Engineer: The target is an Smr domain-containing protein from Burkholderiales, possibly a single domain of it, and the site spans a helix and a neighbouring strand. The binder is a nanobody, numbered sequentially along its chain.

Target: MLQALSDEIDVESLLDTDETLSFRRDTISLEVVRKLRRGHWSLQAQLDLHGLRRDGAREALGHFISDSARLGLRCVRVIHGKGHGSPGREPVLKGRVRRWLVQKQEVLAFVQARASDGGTGALIVLLNSP

Starting nanobody: QVQLQESGGGLVQAGGSLRLSCAASGRSFENAVMAWFRQTPGKEREFVAAIMGLAGGTLYADSVKGRLTISRGNAKNTVSLQMNVLKPDDTAVYYCAAEGVNSGLDFAYWGQGTQVTVSS

Modelled complex:
Amino acid sequence: MLQALSDEIDVESLLDTDETLSFRRDTISLEVVRKLRRGHWSLQAQLDLHGLRRDGAREALGHFISDSARLGLRCVRVIHGKGHGSPGREPVLKGRVRRWLVQKQEVLAFVQARASDGGTGALIVLLNSP
Amino acid sequence: QVQLQESGGGLVQAGGSLRLSCAASGRSFENAVMAWFRQTPGKEREFVAAIMGLAGGTLYADSVKGRLTISRGNAKNTVSLQMNVLKPDDTAVYYCAAEGVNSGLDFAYWGQGTQVTVSS
């Protein structure tokens, strides 16, 4: 059984603050992150989390990353929305998706999507697939 | 006994739209990857699109991105392929597929196929 995702892990220290919350594992170079940002890898799958509650979105994301790695995918898009809540509640998924992704060993890196790929409402995720 | 049955194929003019459906029976596939493939005579079967079970994540071949959309039906044992801005190169027999016990790219169940013909 793979490790369950947790909302309680503080991962902000692992995020690259200069690049608006990007992430890379210690073994991943900054050049790989730049390639990911430029669209070097084709987007092979996507997950849309719009409208899901926190627990449902956490579970869906975990399954999506595991299934994508099992299928041999290298690069995927996670759509989480821009976090504009009404009546101005906590930004729903935006920060949480980043926290959940860093917990999955299959995730090598992620960056904010380019405008053509969803902009601030989506992440482009690079996977360590067999 | 598992069965996959495609429907919705036919003749359409280039630039047109068509919606394919696949109904699966004999077991639940709501947690399984389901996919569409297509084949033209003399060529190998080509992946078109897939949808993951629990997550609902989607995959598309590069040749169809932005034009084709895979979705699951309300019953979750049904998948659809919405095909827009169709081109003559999209002419093929379209097959529905579902993963079996050995998941991944190893699809164990296949439909009989439905012909899509796109005329100029």

Analyst: All structures and binding outcomes here are computed, not measured. The target's helix presents E59, A60, H63, F64, D67, S68, R70 and L71. Its strand supplies A45, Q46 and L47, and loops add L43, Q44 and L73.

Engineer: Binder L59 in CDR2 rests against target Q44, A45 and L73, while S103 in CDR3 hydrogen-bonds to target R70. Would L59E/S103Y disrupt binding?

Analyst: Yes, predicted binding is severely disrupted, so the starting design stays. No reliable pose emerges. A charge may suit that largely nonpolar patch poorly, but either edit could be responsible.

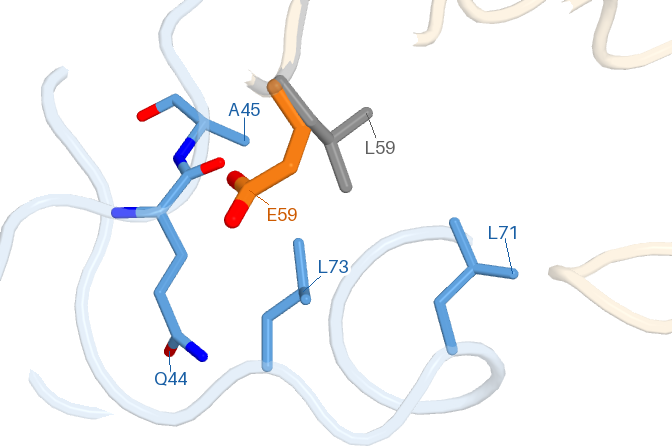
L59E overlaid on the earlier pose near target Q44, A45, L71 and L73, with the old side chain gray, the new orange and target residues blue. Each close-up shows one of several predicted models, with close polar atoms joined by dashes; the text goes by what most predictions agree on, which may be fewer bonds.

Engineer: Binder L54 touches target H63; binder N31 and G53 have no steady partners. Is N31Y/G53L/L54F neutral for binding?

Analyst: No, it's predicted to be beneficial and becomes the best design so far. The pose shifts: Y31 meets target E59, A60 and H63, F54 meets target L47, L52 and A60, and binder L53 stays unengaged. Binder V33 gains target D67, while binder T58, L59 and K65 lose target Q46, A45 and L43, respectively. The rings plausibly bury more surface, though no edit is isolated.

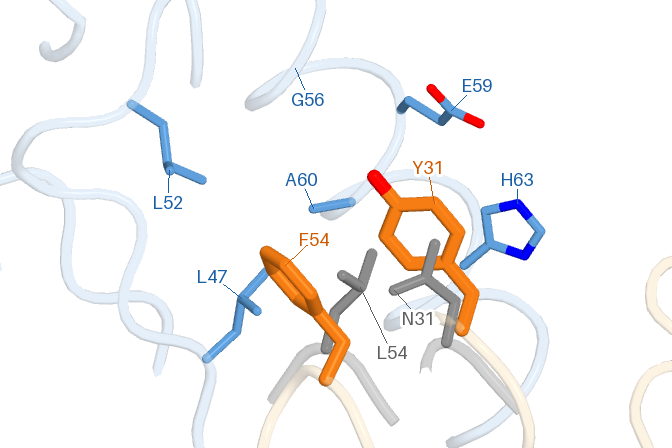
N31Y/L54F near target L47, L52, E59, A60 and H63, with the old binder overlaid on the new pose.

Engineer: Binder E99 starts out salt-bridged to target R70 but now has no steady contact. Is binding preserved with E99A?

Analyst: Preserved and improved, in the prediction, so A99 is carried forward. It has no steady contact either, but the pose moves again. Binder F54 and A55 gain target H63, binder T58 regains its backbone hydrogen bond with target Q46, and binder Y31 loses its contacts. The benefit seems indirect.

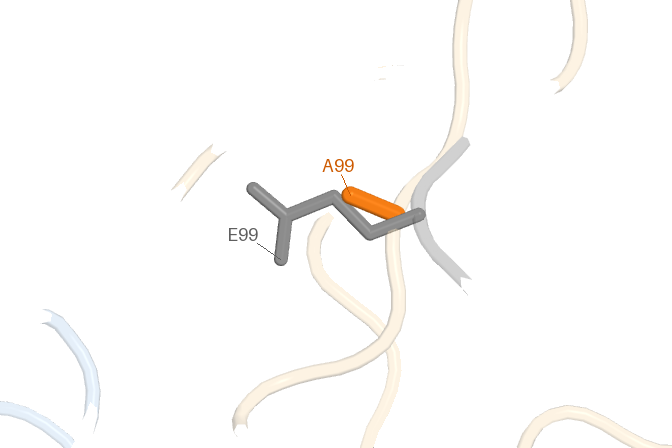
E99A, with the old binder overlaid on the new pose and no target residue close enough to draw.

Engineer: Binder Y31, A99 and G100 all lack steady contacts. Is this binder improved by Y31N/A99E/G100R?

Analyst: It appears not; predicted binding worsens sharply, with no dependable pose. Lost contacts don't explain it. Two edits restore earlier residues, and arginine may also distort CDR3.

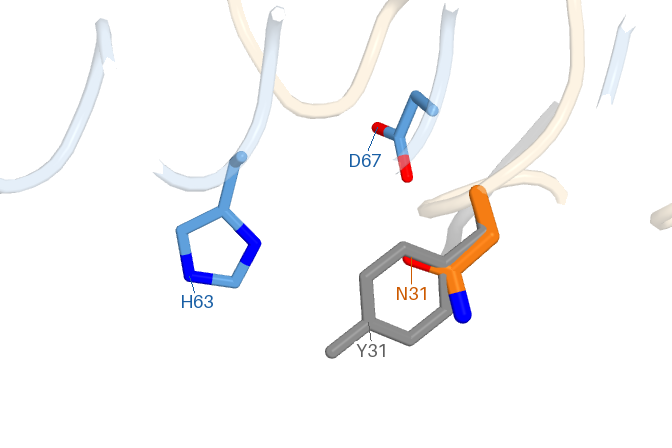
Y31N overlaid on the earlier pose near target H63 and D67.

Engineer: Binder F54 lies against target H63, binder G57 grazes target Q46, L47 and F64, and binder G100 is unengaged. Should F54Y/G57D/G100P go into affinity maturation?

Analyst: No; it seems to undermine modelled binding badly. The binder cannot be placed confidently. Replacing glycines may crowd the interface or restrict the loops, but this round cannot separate the edits.

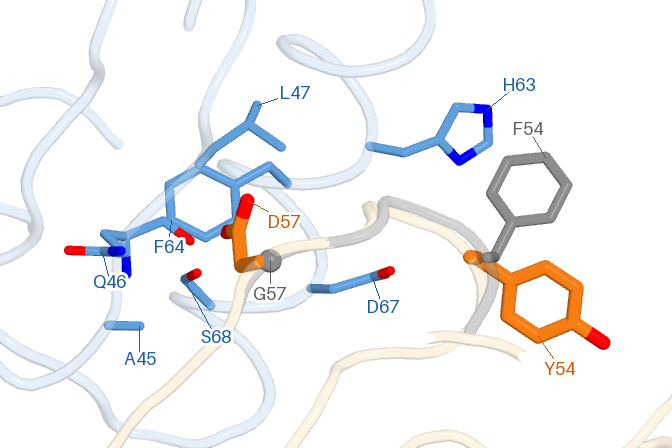
F54Y/G57D overlaid on the earlier pose near target Q46, L47, H63 and F64.

Engineer: Binder F54 and G57 have those same contacts, and binder G104 brushes target L71. Would F54W/G57S/G104S disrupt binding?

Analyst: Yes, a large loss is predicted, leaving no trustworthy pose. Tryptophan could be too bulky, or binder position 57 may lack room even for serine.

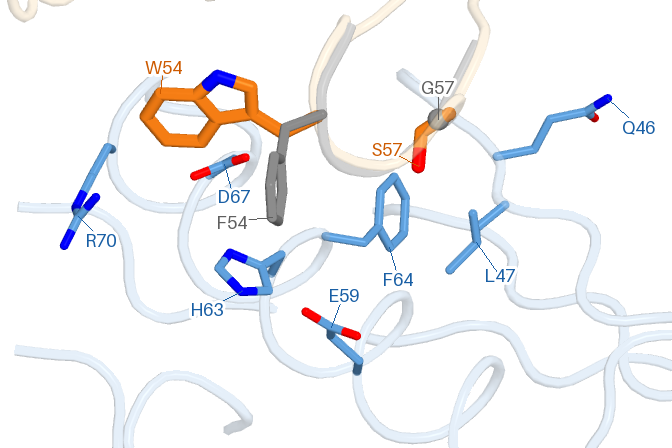
F54W/G57S overlaid on the earlier pose near target Q46, L47, H63 and F64.

Engineer: Binder A55 sits against target H63 and F64, binder G56 skims target L47, and binder Y31 has no steady partner. Is Y31F/A55Y/G56L neutral?

Analyst: No, it's predicted to be strongly detrimental. No convincing pose forms, perhaps because this stretch of CDR2 lies too close to the target for large side chains.

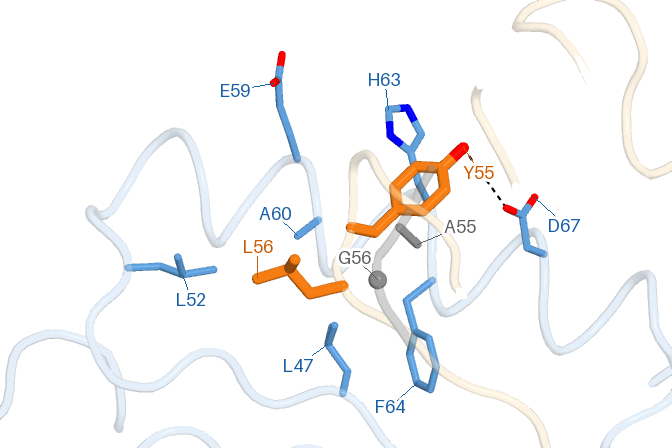
A55Y/G56L near target L47, L52, A60, H63 and F64.

Engineer: Binder T58 bonds to the backbone of target Q46, binder V101 grazes target D67 and L71, and binder L105 leans on that same L71. Is binding preserved with T58G/V101K/L105Y?

Analyst: No, computed binding is greatly reduced, and the pose is uncertain. Glycine can still make a backbone bond but may loosen the strand, while the larger CDR3 residues may fit poorly.

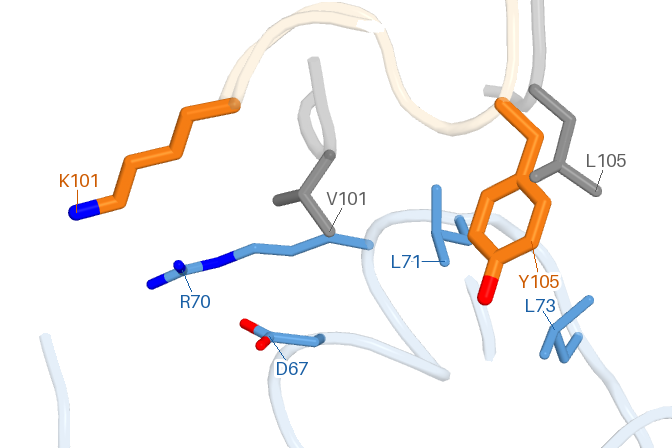
V101K/L105Y overlaid on the earlier pose near target D67, R70, L71 and L73.

Engineer: Binder G57 still skims target Q46, L47 and F64, with binder V101 and L105 beside target L71. Is the binder improved by G57S/V101Y/L105F?

Analyst: It appears not; predicted binding falls steeply, without a reliable pose. Every edit adds bulk, so crowding in either loop is plausible.

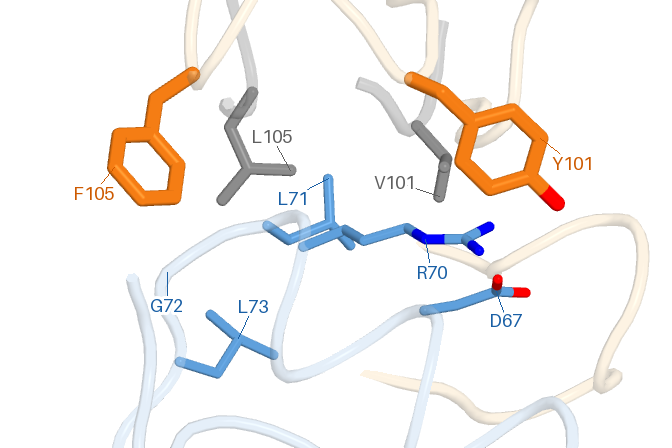
V101Y/L105F overlaid on the earlier pose near target D67, R70, L71 and L73.

Engineer: Starting from those same contacts, should G57L/V101I/L105Y go into affinity maturation?

Analyst: No; it seems to undermine computed binding severely, again leaving no credible pose. Isoleucine is a modest change, so I suspect binder positions 57 and 105, though neither is isolated here.

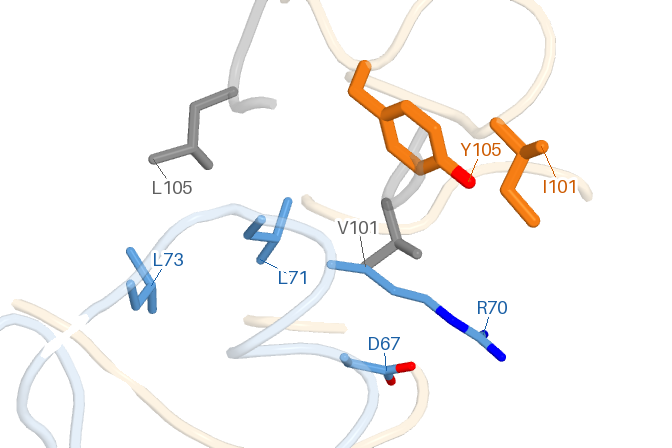
V101I/L105Y overlaid on the earlier pose near target D67, R70, L71 and L73.

Engineer: Binder M52 contacts target F64 and L71, binder G56 brushes target L47, and binder L59 meets target Q44 and A45. Would M52R/G56H/L59T disrupt binding?

Analyst: Yes, modelled binding is heavily disrupted, and placement is unclear. Arginine may bring charge into a hydrophobic patch, and the shorter threonine may give up packing.

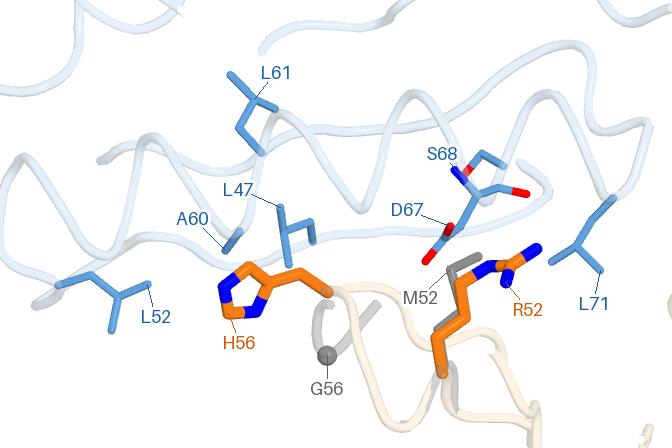
M52R/G56H overlaid on the earlier pose near target L47, D67, S68 and L71.

Engineer: Binder L105 rests on target L71. Is L105N alone neutral?

Analyst: No, it's predicted to be highly detrimental, so the E99A design remains the best design so far. Asparagine only grazes target L71. As a lone edit to a polar residue of similar size, it suggests that the hydrophobic contact matters.

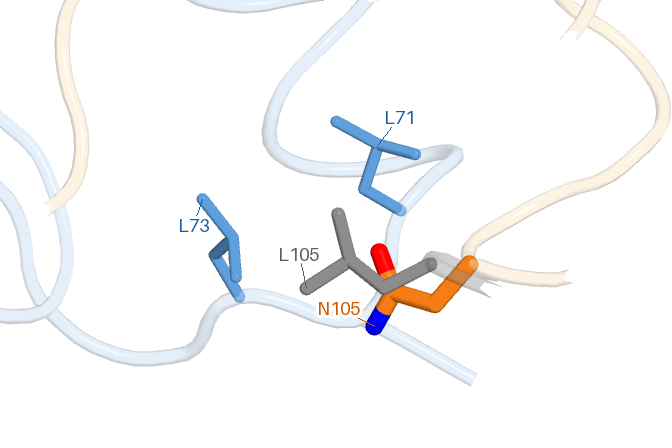
L105N near target L71 and L73.

Engineer: Binder A32 has no steady contact, and binder F54 touches target H63. Is binding preserved with A32G/F54Y?

Analyst: Preserved and improved, by prediction, and both edits are kept. Y54 packs against target E59 and H63 and hydrogen-bonds to E59, while binder Y31 regains H63. The added hydroxyl is a likely contributor, although binder G32, still unengaged, may help CDR1 adjust. This also suggests that the glycine replacements caused the loss with F54Y/G57D/G100P.

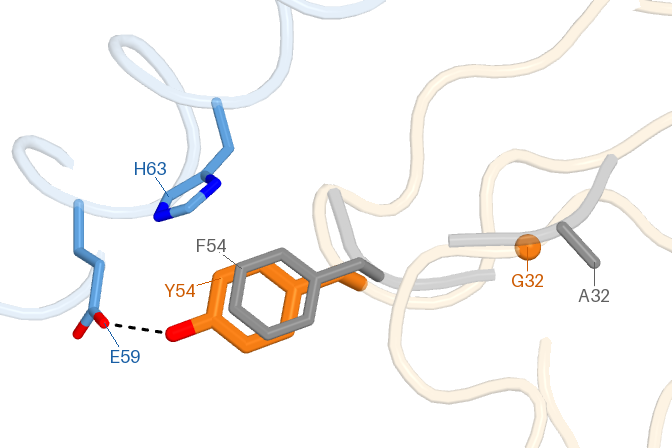
A32G/F54Y with target E59 and H63.

Engineer: Binder Y31 touches target H63, binder Y54 holds target E59 and H63, and binder G104 skims target L71. Is the binder improved by Y31K/Y54H/G104P?

Analyst: It appears not; predicted binding worsens, so the edits are dropped. P104 settles against target L71, but K31 has no steady contact and H54 keeps only target H63. Losing the tyrosine contacts probably outweighs the gain.

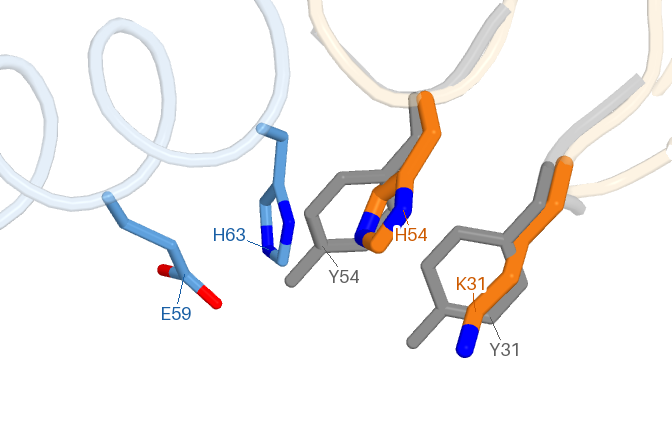
Y31K/Y54H with target E59 and H63.

Engineer: Binder M52 lies against target F64. Should M52L go into affinity maturation?

Analyst: No; it seems to undermine predicted binding drastically, with no dependable pose. Both residues are hydrophobic, so shape probably matters: flexible, unbranched methionine may fit where branched leucine cannot.

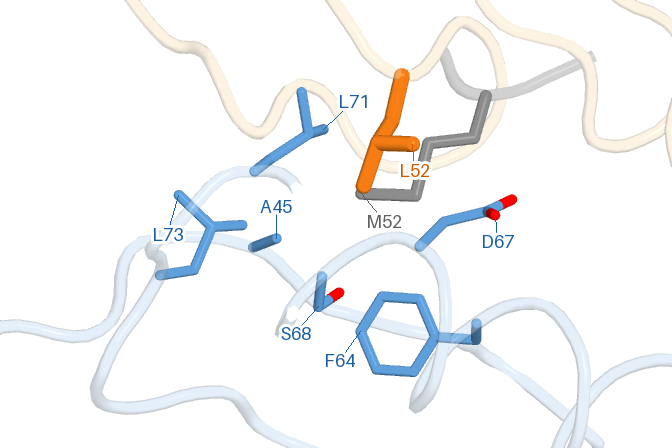
M52L near target A45, F64, S68, L71 and L73.

Engineer: Which design comes out best overall?

Analyst: The one carrying N31Y/A32G/G53L/L54Y/E99A. It is predicted to bind far better than the start, with moderate confidence in its interface.

Final nanobody: QVQLQESGGGLVQAGGSLRLSCAASGRSFEYGVMAWFRQTPGKEREFVAAIMLYAGGTLYADSVKGRLTISRGNAKNTVSLQMNVLKPDDTAVYYCAAAGVNSGLDFAYWGQGTQVTVSS

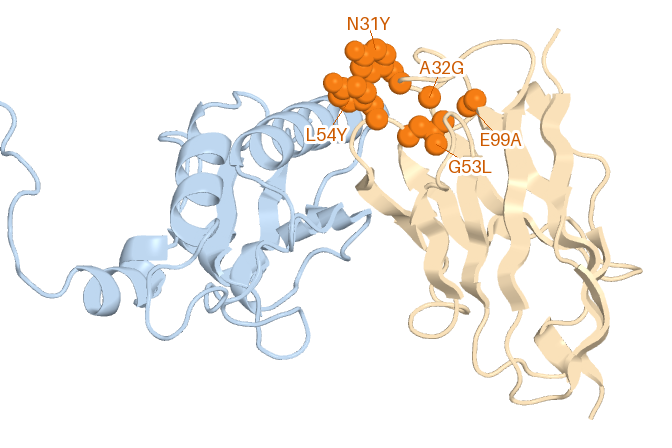
The whole final complex, with the target pale blue, the binder pale orange and side chains that differ from the start as orange spheres.

Engineer: What does this target want from a binder?

Analyst: The predictions favor closely fitted hydrophobic contacts, most clearly binder M52 on target F64 and binder L105 on target L71. They also favor tyrosines at binder positions 31 and 54 against target H63, the latter hydrogen-bonding to target E59, and alanine over glutamate at binder position 99. The binder's small A55 sits on target H63 and F64, its T58 pairs backbones with target Q46, and its nonpolar L59 covers target A45 and L73.

In the binder, the predictions argue against leucine at 52 and asparagine at 105. Less certainly, since those edits come in combinations, they disfavor bulk at 55 to 57, replacing G100, charge at 52 or 59, and aromatic rings at 105.